Researcher: The target is a glycosyltransferase family 2 protein from an Elusimicrobiota bacterium, possibly one domain of it.
Target sequence: MTEGAGRHALKKLEGLTIAVPAYNEEATLEPVVRECLAVAPAVAAAFEVLIIDDASRDRTPALAESLAGLPGVRVVHHQENRGFGGSQETAFREAAQPFIVLVPGDGQFPPADIPLLVRAAPQADIVLGYRTERKDPLQRRIQTRALSFVARRLLGLPFRDVNWVKLYRTKLVRGLSIESRRIGVDCEVLLKAKARGARFSEAMVSYLPRSGGSAASLRLPTVLKTAGELFGLWLRLKRGTLRA
Starting design, a 70-residue minibinder and the first incumbent: DLEAFREYLRSRFPEEDAEIIYDMARRAEEAGVDLYEVIYFILLFIRGSEDAEEFGFTEEDMEEALRYLD

Here is the predicted structure of the unmutated complex.
Amino acid sequence: MTEGAGRHALKKLEGLTIAVPAYNEEATLEPVVRECLAVAPAVAAAFEVLIIDDASRDRTPALAESLAGLPGVRVVHHQENRGFGGSQETAFREAAQPFIVLVPGDGQFPPADIPLLVRAAPQADIVLGYRTERKDPLQRRIQTRALSFVARRLLGLPFRDVNWVKLYRTKLVRGLSIESRRIGVDCEVLLKAKARGARFSEAMVSYLPRSGGSAASLRLPTVLKTAGELFGLWLRLKRGTLRA
Amino acid sequence: DLEAFREYLRSRFPEEDAEIIYDMARRAEEAGVDLYEVIYFILLFIRGSEDAEEFGFTEEDMEEALRYLD
């Protein structure tokens, strides 16, 4: 066995913004941010951690401000809850570095997996992380199948997992106006980036149990709003009225 | 047949939700798109809801619902 023969040296990004959207994540925010800081030097020559507090009502805003005292950490506070779509808009607008990764503040994506996304970056403008071992309840698995059907069949997004963590080249996503509020956010961003000529790649990544906060209810009225969002997105695509 | 489909939906779902589904079906038909594909994904999302067990909405029920579109 020769040195380096079984290893592939990671080529660092020129710069990386690690955006951490958070809404009521007092239990997990600090460990997530510290883990992002720990991995960042290995994956990027320059970096920042950008905490996006989405008008949290727990201790998240105070924790975020405390963490902003650390080198390389910034905080943006929303004045009102803008949902995941609004936090993505903020990340895409505020990112200072040529690449962005959105790491949820809930701890379900280990920042130690960021290198897996970076390894795929030379071939792509957007690297989609995909999950392979999901021990979801039946209803959640059906929801995942429904999203996959819409993304692949109707939207022309032939990816394994459209709604997990992604690495983005900032110029392809900067200034996007995101109309979706729910699960359609990821599809909308991908469609708009595709219209801007983005190249895509995929990387296998982890999915950890949720350690804090609460899951959204998926009862019929909420599910219909989600379906309606995806249907509206698809209609705009078919009619050529989807705005970049 | 969209009217038969609408009546089926009203027999399976609360009236308000049935009308939302029907409205999407009607808009899909007006847009001239593949109605089966659109309704399939909507029903699949419904099957994945937390309260789908309360409705007893299975894959066989989806197949039945789709037949009303013929």
All structures and outcomes here are computed; nobody has measured binding for any of these designs. Does V33->L/R47->M reduce how well the binder holds onto the target?

Modeller: No, the hold is predicted to become firmer, so this mutant is the new incumbent. V33, in a loop, packs against the target's W234; L33 keeps that and reaches K238. On helix 3, R47 leans on the target's I142 but sits near R145, another positive charge. M47 keeps I142 without the charge, and that relief probably helps. The two mutations come together, so neither gets sole credit.

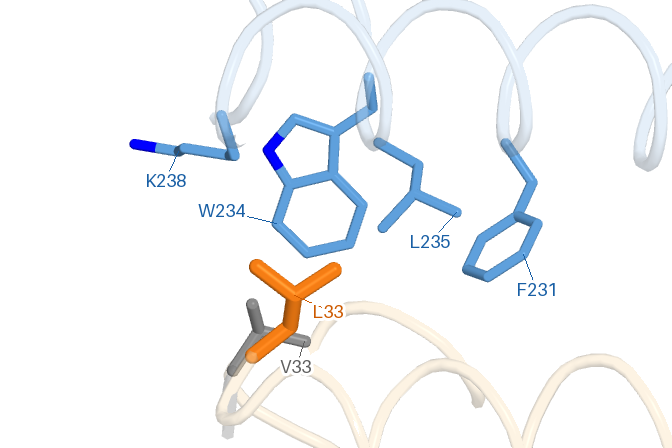
V33->L beside target residues F231, W234, L235 and K238, with the old side chain gray, the new one orange and the target's residues blue. The close-ups each come from a single predicted structure, whose polar contacts are dashed; the text follows the consensus of the predictions, so the two can differ.

Researcher: Briefly: I21->L/A31->L and binding?

Modeller: Predicted to impair it, by a wide margin; the incumbent stays. Both residues are on helix 2. I21 packs on the target's L224, while A31 only grazes L235 and R239. The mutant has no reliable modelled placement, so its contacts can't be read. The extra bulk at 31 may crowd the site, but the pair doesn't separate the two mutations.

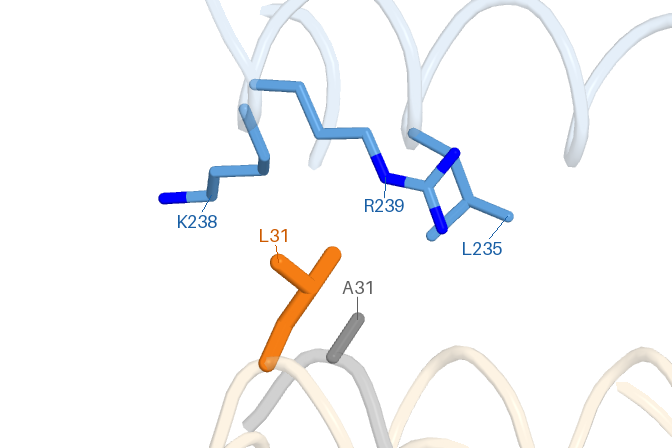
A31->L near target residues L235, K238 and R239.

Researcher: Sort M24->I/L44->A/F45->L into one of three bins: stronger binder, weaker binder, or no change.

Modeller: Weaker binder, by a large predicted margin, so the incumbent holds. M24 on helix 2 packs on the target's F231. On helix 3, L44 covers I142, R145 and A146, and F45 fills a broad greasy patch from A146 to L230 while its backbone hydrogen-bonds to Q143. The model finds no dependable pose for the mutant. Cutting L44 down to alanine plausibly leaves a gap, but three mutations are mixed here.

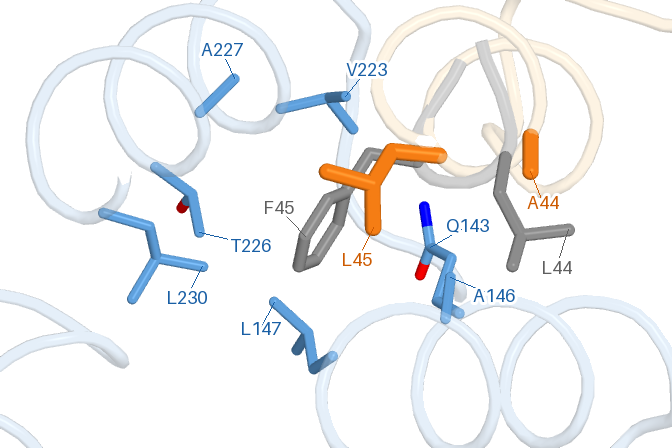
F45->L and L44->A near target residues Q143, A146, L147, V223, T226, A227 and L230.

Researcher: Does A31->S/F41->M/G48->A impair binding of this binder to the target?

Modeller: Yes, binding is predicted to be impaired, and the incumbent stays. S31 gains a hydrogen bond to the target's R239. On helix 3, M41 keeps F149, V150, L154 and A227 but lets go of W234. A48 packs on I142 and Q143, yet the backbone hydrogen bonds from positions 48 and 45 to Q143 both vanish. Losing those may outweigh the gain at 31; which mutation is to blame stays open.

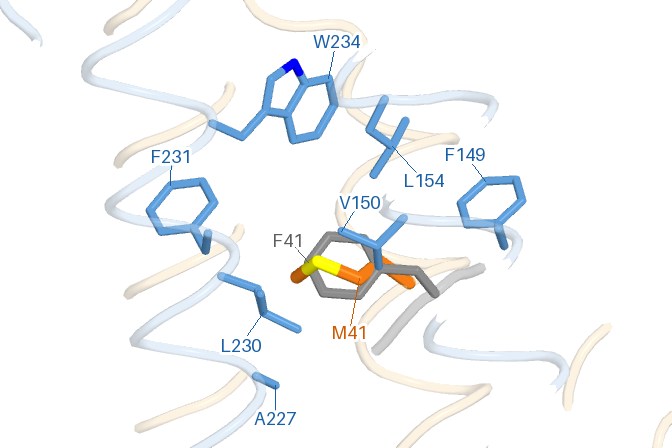
F41->M near target residues F149, V150, L154, A227, L230, F231 and W234.

Researcher: Would E37->L/Y40->F/E59->Q tighten or loosen the grip on the target?

Modeller: Loosen it, and greatly, according to the predictions; the incumbent is unchanged. On helix 3, E37 forms a salt bridge with the target's R153 and Y40 a hydrogen bond with R145. On helix 4, E59 forms a salt bridge with R145. All three go. In return, L37 packs on F149 and W234, and Q59 on L138. The added greasy contact probably doesn't repay the lost polar pairings, though their shares can't be told apart.

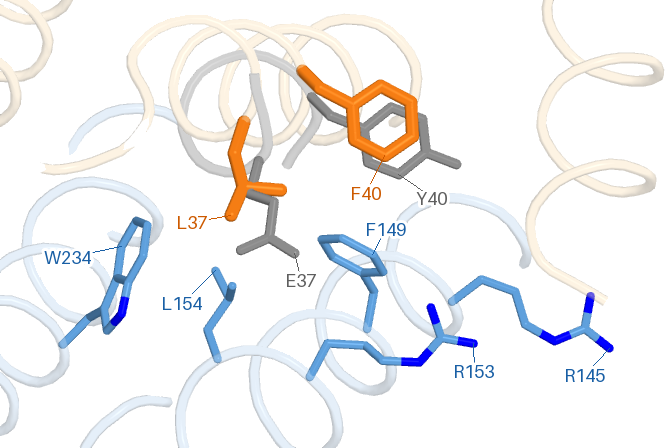
E37->L and Y40->F near target residues R145, F149, R153, L154 and W234.

Researcher: Will M24->T/Y40->R/F41->M let the binder engage the target more strongly?

Modeller: No, less strongly, by prediction, and the incumbent stays. T24 still touches the target's F231. M41 gives up A227 and W234. R40 keeps its packing on F149 but loses the hydrogen bond that Y40 makes with R145. A positive side chain this close to R145 is likely unwelcome, though the other two mutations may share the cost.

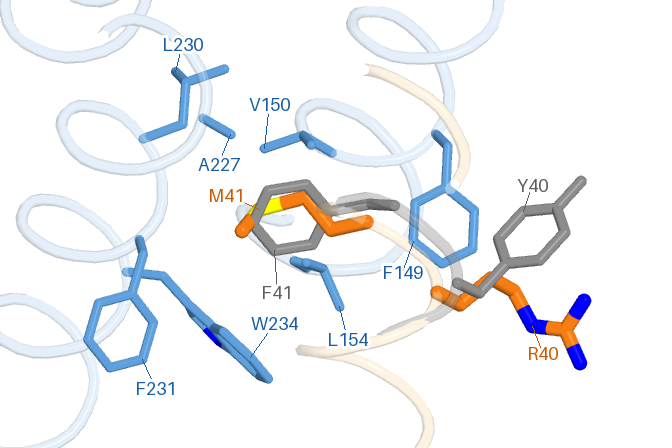
F41->M and Y40->R near target residues F149, V150, L154, A227, L230, F231 and W234.

Researcher: Does M24->Y/Y40->F/F55->W reduce how well the binder holds onto the target?

Modeller: Yes, the predicted hold is much reduced; the incumbent remains. Y24 looks good by itself: it adds packing on the target's L224, A227 and G228, and its side chain hydrogen-bonds to the backbone of L224. W55, in a loop, finds no lasting contact, where F55 at least brushes L220. F40 keeps F149 but can't make the hydrogen bond to R145, which may be part of the cost.

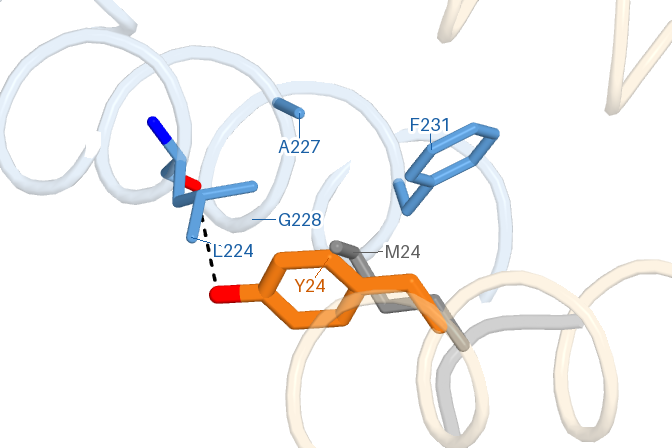
M24->Y near target residues L224, A227, G228 and F231.

Researcher: Briefly: D17->N/L33->I/Y40->F and binding?

Modeller: Predicted to impair it badly, so the incumbent stands. On helix 2, N17 trades the target's L220 for P221 and keeps L224. I33 holds W234 but drops K238. F40 loses both R145 and F149. A new salt bridge from E16 to the target's K225 doesn't rescue the mutant. The missing hydroxyl at 40 is again a likely contributor, not an isolated cause.

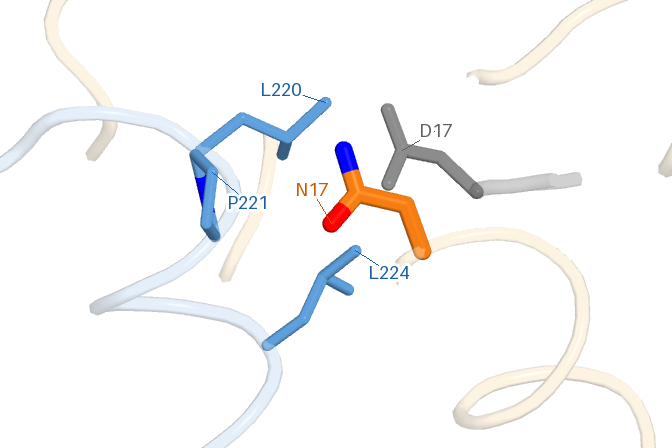
D17->N near target residues L220, P221 and L224.

Researcher: Sort M24->I/L44->A into one of three bins: stronger binder, weaker binder, or no change.

Modeller: Weaker binder, by a large predicted margin; the incumbent stays. I24 still packs on the target's F231. A44 only skims I142 and A146 and leaves R145, probably because it is too short to fill the space. Y40 also loses its hydrogen bond to R145. This pair appeared earlier alongside F45->L, so that third mutation isn't needed for a large predicted loss.

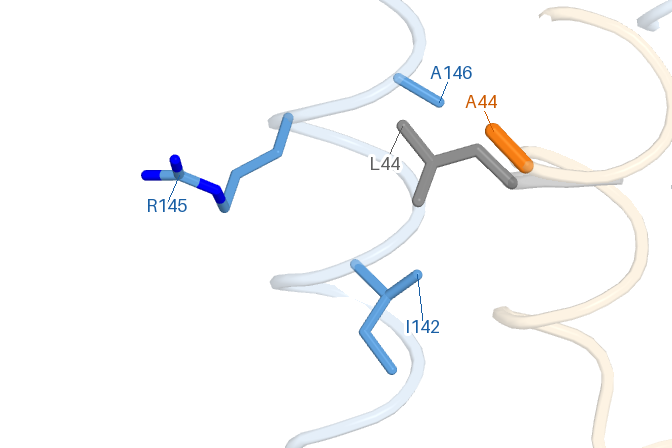
L44->A near target residues I142, R145 and A146.

Researcher: Does F41->M/F45->L/M62->K impair binding of this binder to the target?

Modeller: No, it is predicted to improve binding, and this mutant becomes the incumbent. M41 keeps the target's F149, V150, L154 and F231. L45 gives up much of F45's reach, including the backbone hydrogen bond to Q143, but holds A146 and A227 and adds V150. On helix 4, M62 has no lasting contact, whereas K62 packs on L138 and I142 and hydrogen-bonds to Q139. That new polar contact may help, but the gain belongs to the trio: F41->M also sits in two weaker mutants.

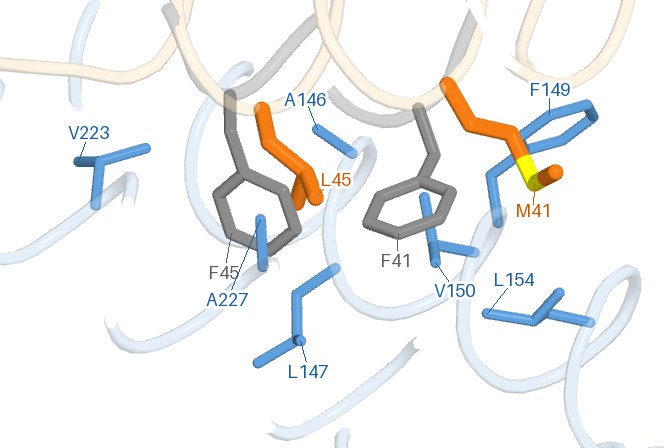
F45->L and F41->M near target residues A146, L147, F149, V150, L154, V223 and A227.

Researcher: Would M41->F/G48->A/K62->E tighten or loosen the grip on the target?

Modeller: Loosen it, by a large predicted margin; the incumbent stays. In the incumbent, M41 sits among the target's F149, V150, L154 and F231, the backbone of G48 hydrogen-bonds to Q139 and Q143, and K62 holds Q139. The mutant has no trustworthy pose, so the contacts can't show which of the three changes does the damage.

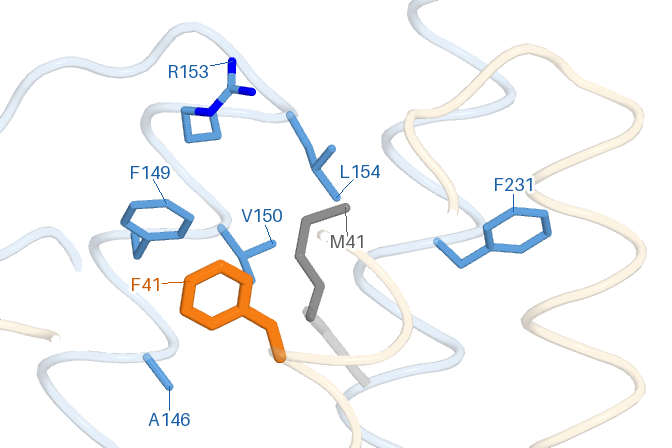
M41->F near target residues A146, F149, V150, R153, L154 and F231.

Researcher: Will A28->I/L44->V/L45->I let the binder engage the target more strongly?

Modeller: No, far less strongly, by prediction, so the incumbent holds. On helix 2, I28 keeps the target's F231 and adds W234. V44 swaps F149 for A146, and I45 loses A146 while keeping V150 and A227. Meanwhile L33 and V38 both lose F231. The bulkier I28 may be crowding them out, though the changes at 44 and 45 are just as open to suspicion.

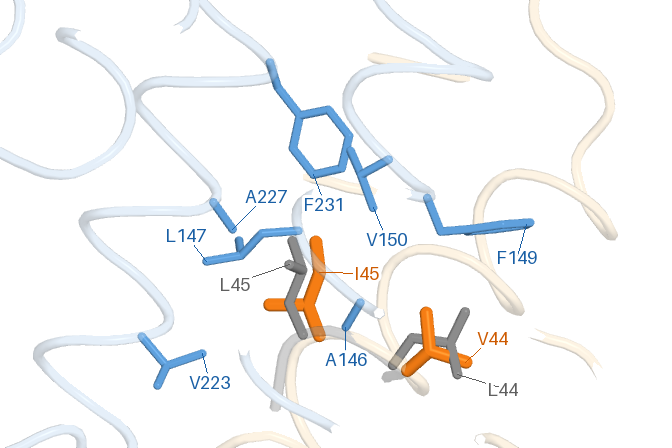
L45->I and L44->V near target residues A146, L147, F149, V150, V223, A227 and F231.

Researcher: Does M41->D/L44->V reduce how well the binder holds onto the target?

Modeller: Yes, the hold is predicted to be greatly reduced; the incumbent stays. D41 gains a salt bridge with the target's R153 but loses F149 and F231. V44 keeps its packing on F149. Putting a charge among greasy side chains probably costs more than the salt bridge returns, although L44->V could add to the loss.

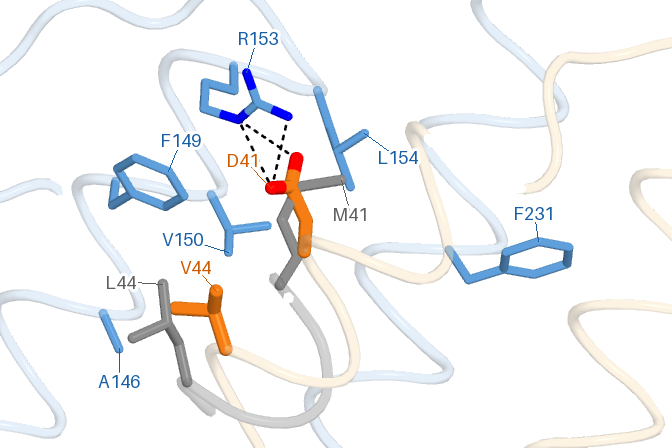
M41->D and L44->V near target residues A146, F149, V150, R153, L154 and F231.

Researcher: Briefly: I21->L/D51->V and binding?

Modeller: Predicted to impair it severely, and the incumbent remains. L21 still packs on the target's L224. D51, in a loop, has a salt bridge with R219, and its side chain hydrogen-bonds to the backbone of L220. V51 can do neither and only packs on L220. That lost polar anchoring is the likelier reason, but the pair doesn't prove it.

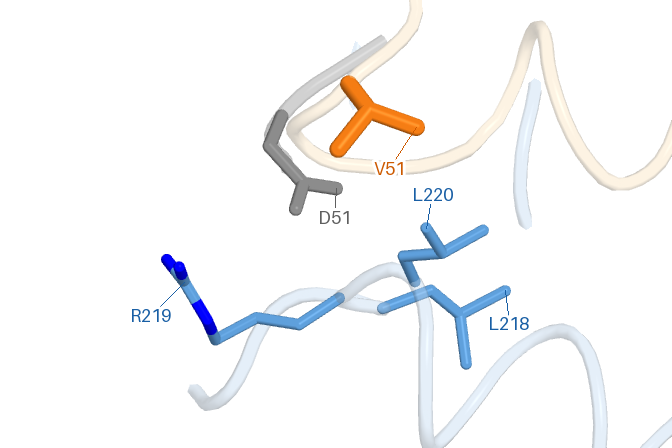
D51->V near target residues L218, R219 and L220.

Researcher: Sort M24->F/L33->F into one of three bins: stronger binder, weaker binder, or no change.

Modeller: Weaker binder, with a large predicted drop; the incumbent stays. F24 keeps all of M24's packing, on the target's A227, G228 and F231. F33 keeps L154 and W234 but loses F231, and A31's backbone hydrogen bond to K238 disappears. Two bulky rings may disturb their neighbours, but these contacts only partly explain so large a drop.

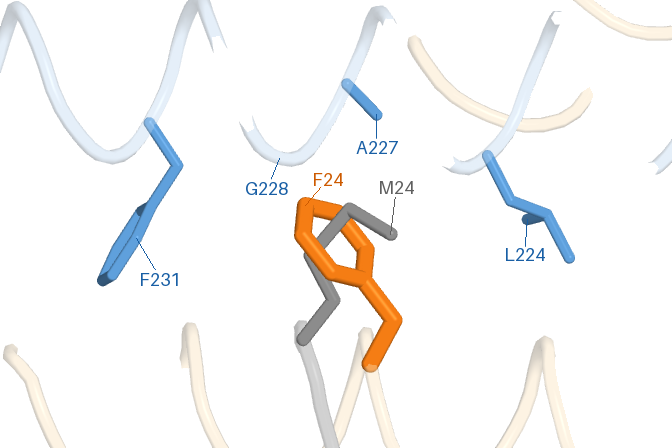
M24->F near target residues L224, A227, G228 and F231.

Researcher: Does D17->Y/G48->A/F55->Y impair binding of this binder to the target?

Modeller: No; binding is predicted to be left about intact. With no gain, the incumbent isn't replaced. Y17 keeps the target's L220 and L224 and adds P221. A48 retains the backbone hydrogen bonds to Q139 and Q143, and Y55 still packs on L220. Against that, M47's backbone hydrogen bond to Q139 is lost. Small gains and losses probably cancel.

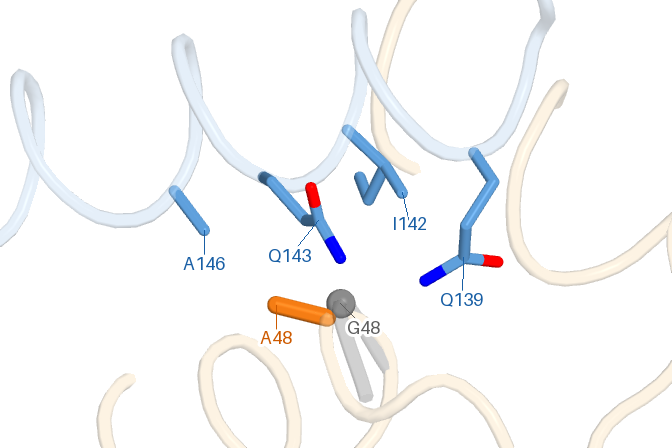
G48->A near target residues Q139, I142, Q143 and A146.

Researcher: Would D17->N/V38->A/L45->Q tighten or loosen the grip on the target?

Modeller: Loosen it, by a large predicted margin; the incumbent stays. L45 packs on the target's A146, V150 and A227, and V38 on F231. No believable pose emerges for the mutant. Polar Q45 is probably a poor match for that greasy patch, but A38 and N17 may matter too.

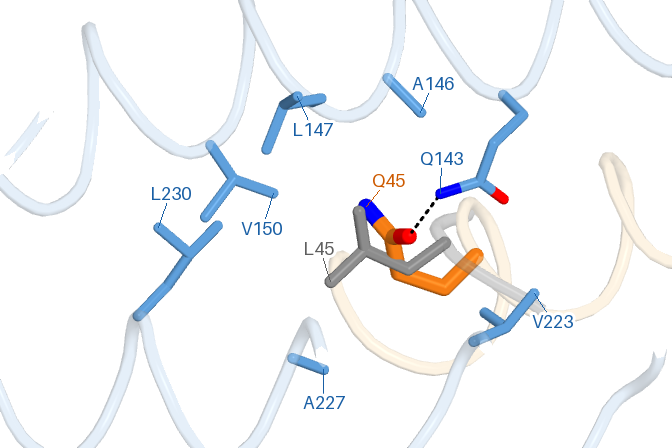
L45->Q near target residues Q143, A146, L147, V150, V223, A227 and L230.

Researcher: Will L33->I/F55->Y let the binder engage the target more strongly?

Modeller: No, less strongly, by prediction, and the incumbent stays. I33 keeps the target's F231 and W234 but loses L154, which may account for the drop. Y55 packs on L220 just as F55 does, and it also sits in the mutant that comes out level, so it is the weaker suspect.

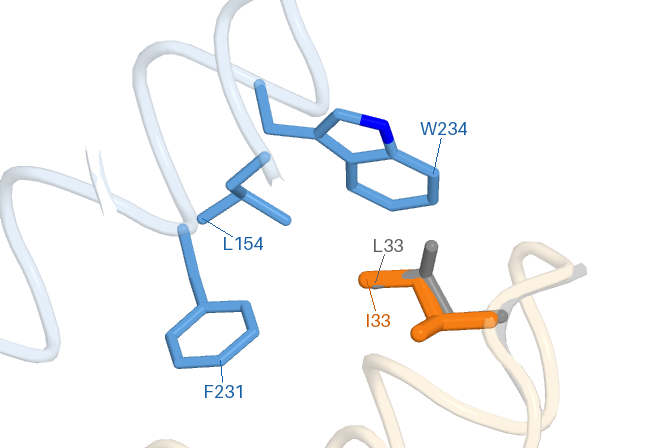
L33->I near target residues L154, F231 and W234.

Researcher: Which design ranks best overall?

Modeller: The incumbent set by F41->M/F45->L/M62->K, which also carries V33->L/R47->M.
Final design: DLEAFREYLRSRFPEEDAEIIYDMARRAEEAGLDLYEVIYMILLLIMGSEDAEEFGFTEEDKEEALRYLD

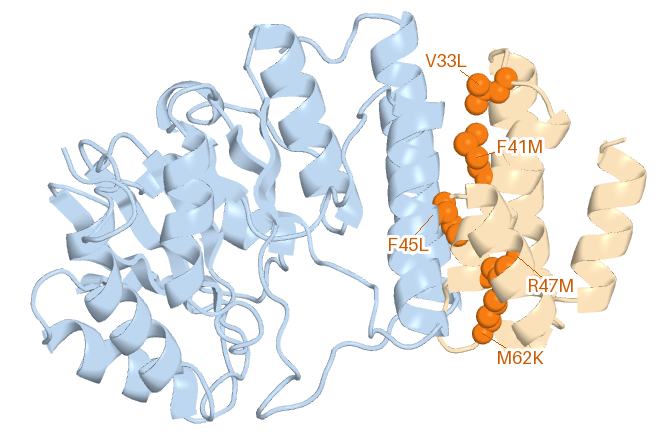
The whole final complex, target pale blue and binder pale orange, with the side chains that differ from the start (L33, M41, L45, M47 and K62) as orange spheres.

Researcher: What does this target want from a binder?

Modeller: The predictions favor a greasy helix 3 set into the target's groove, with polar anchors around it. No mutation is tested alone, so each lesson is tentative.

Positions 44 and 45 want leucine: alanine or valine at 44, and isoleucine or glutamine at 45, appear only in much weaker mutants. Position 41 wants an uncharged, greasy side chain; methionine's value there depends on its partners. Methionine at 24 and leucine at 33 outlast every replacement tried. Positions 28 and 31 seem to want to stay small, as alanine.

Around the edge, charge should match the target's arginines: E37 with R153, D51 and E54 with R219, D70 with R145. Removing E37 or D51 accompanies large predicted losses. K62 suits Q139. Extra positive charge near R145 is best avoided, as R47 and R40 suggest. Y40 is worth keeping, since all its replacements sit in weaker mutants, though it has no lasting contact in the final model.

There is some freedom at 17, 48 and 55, where tyrosine, alanine and tyrosine together come out level, but asparagine at 17 appears only in much weaker mutants.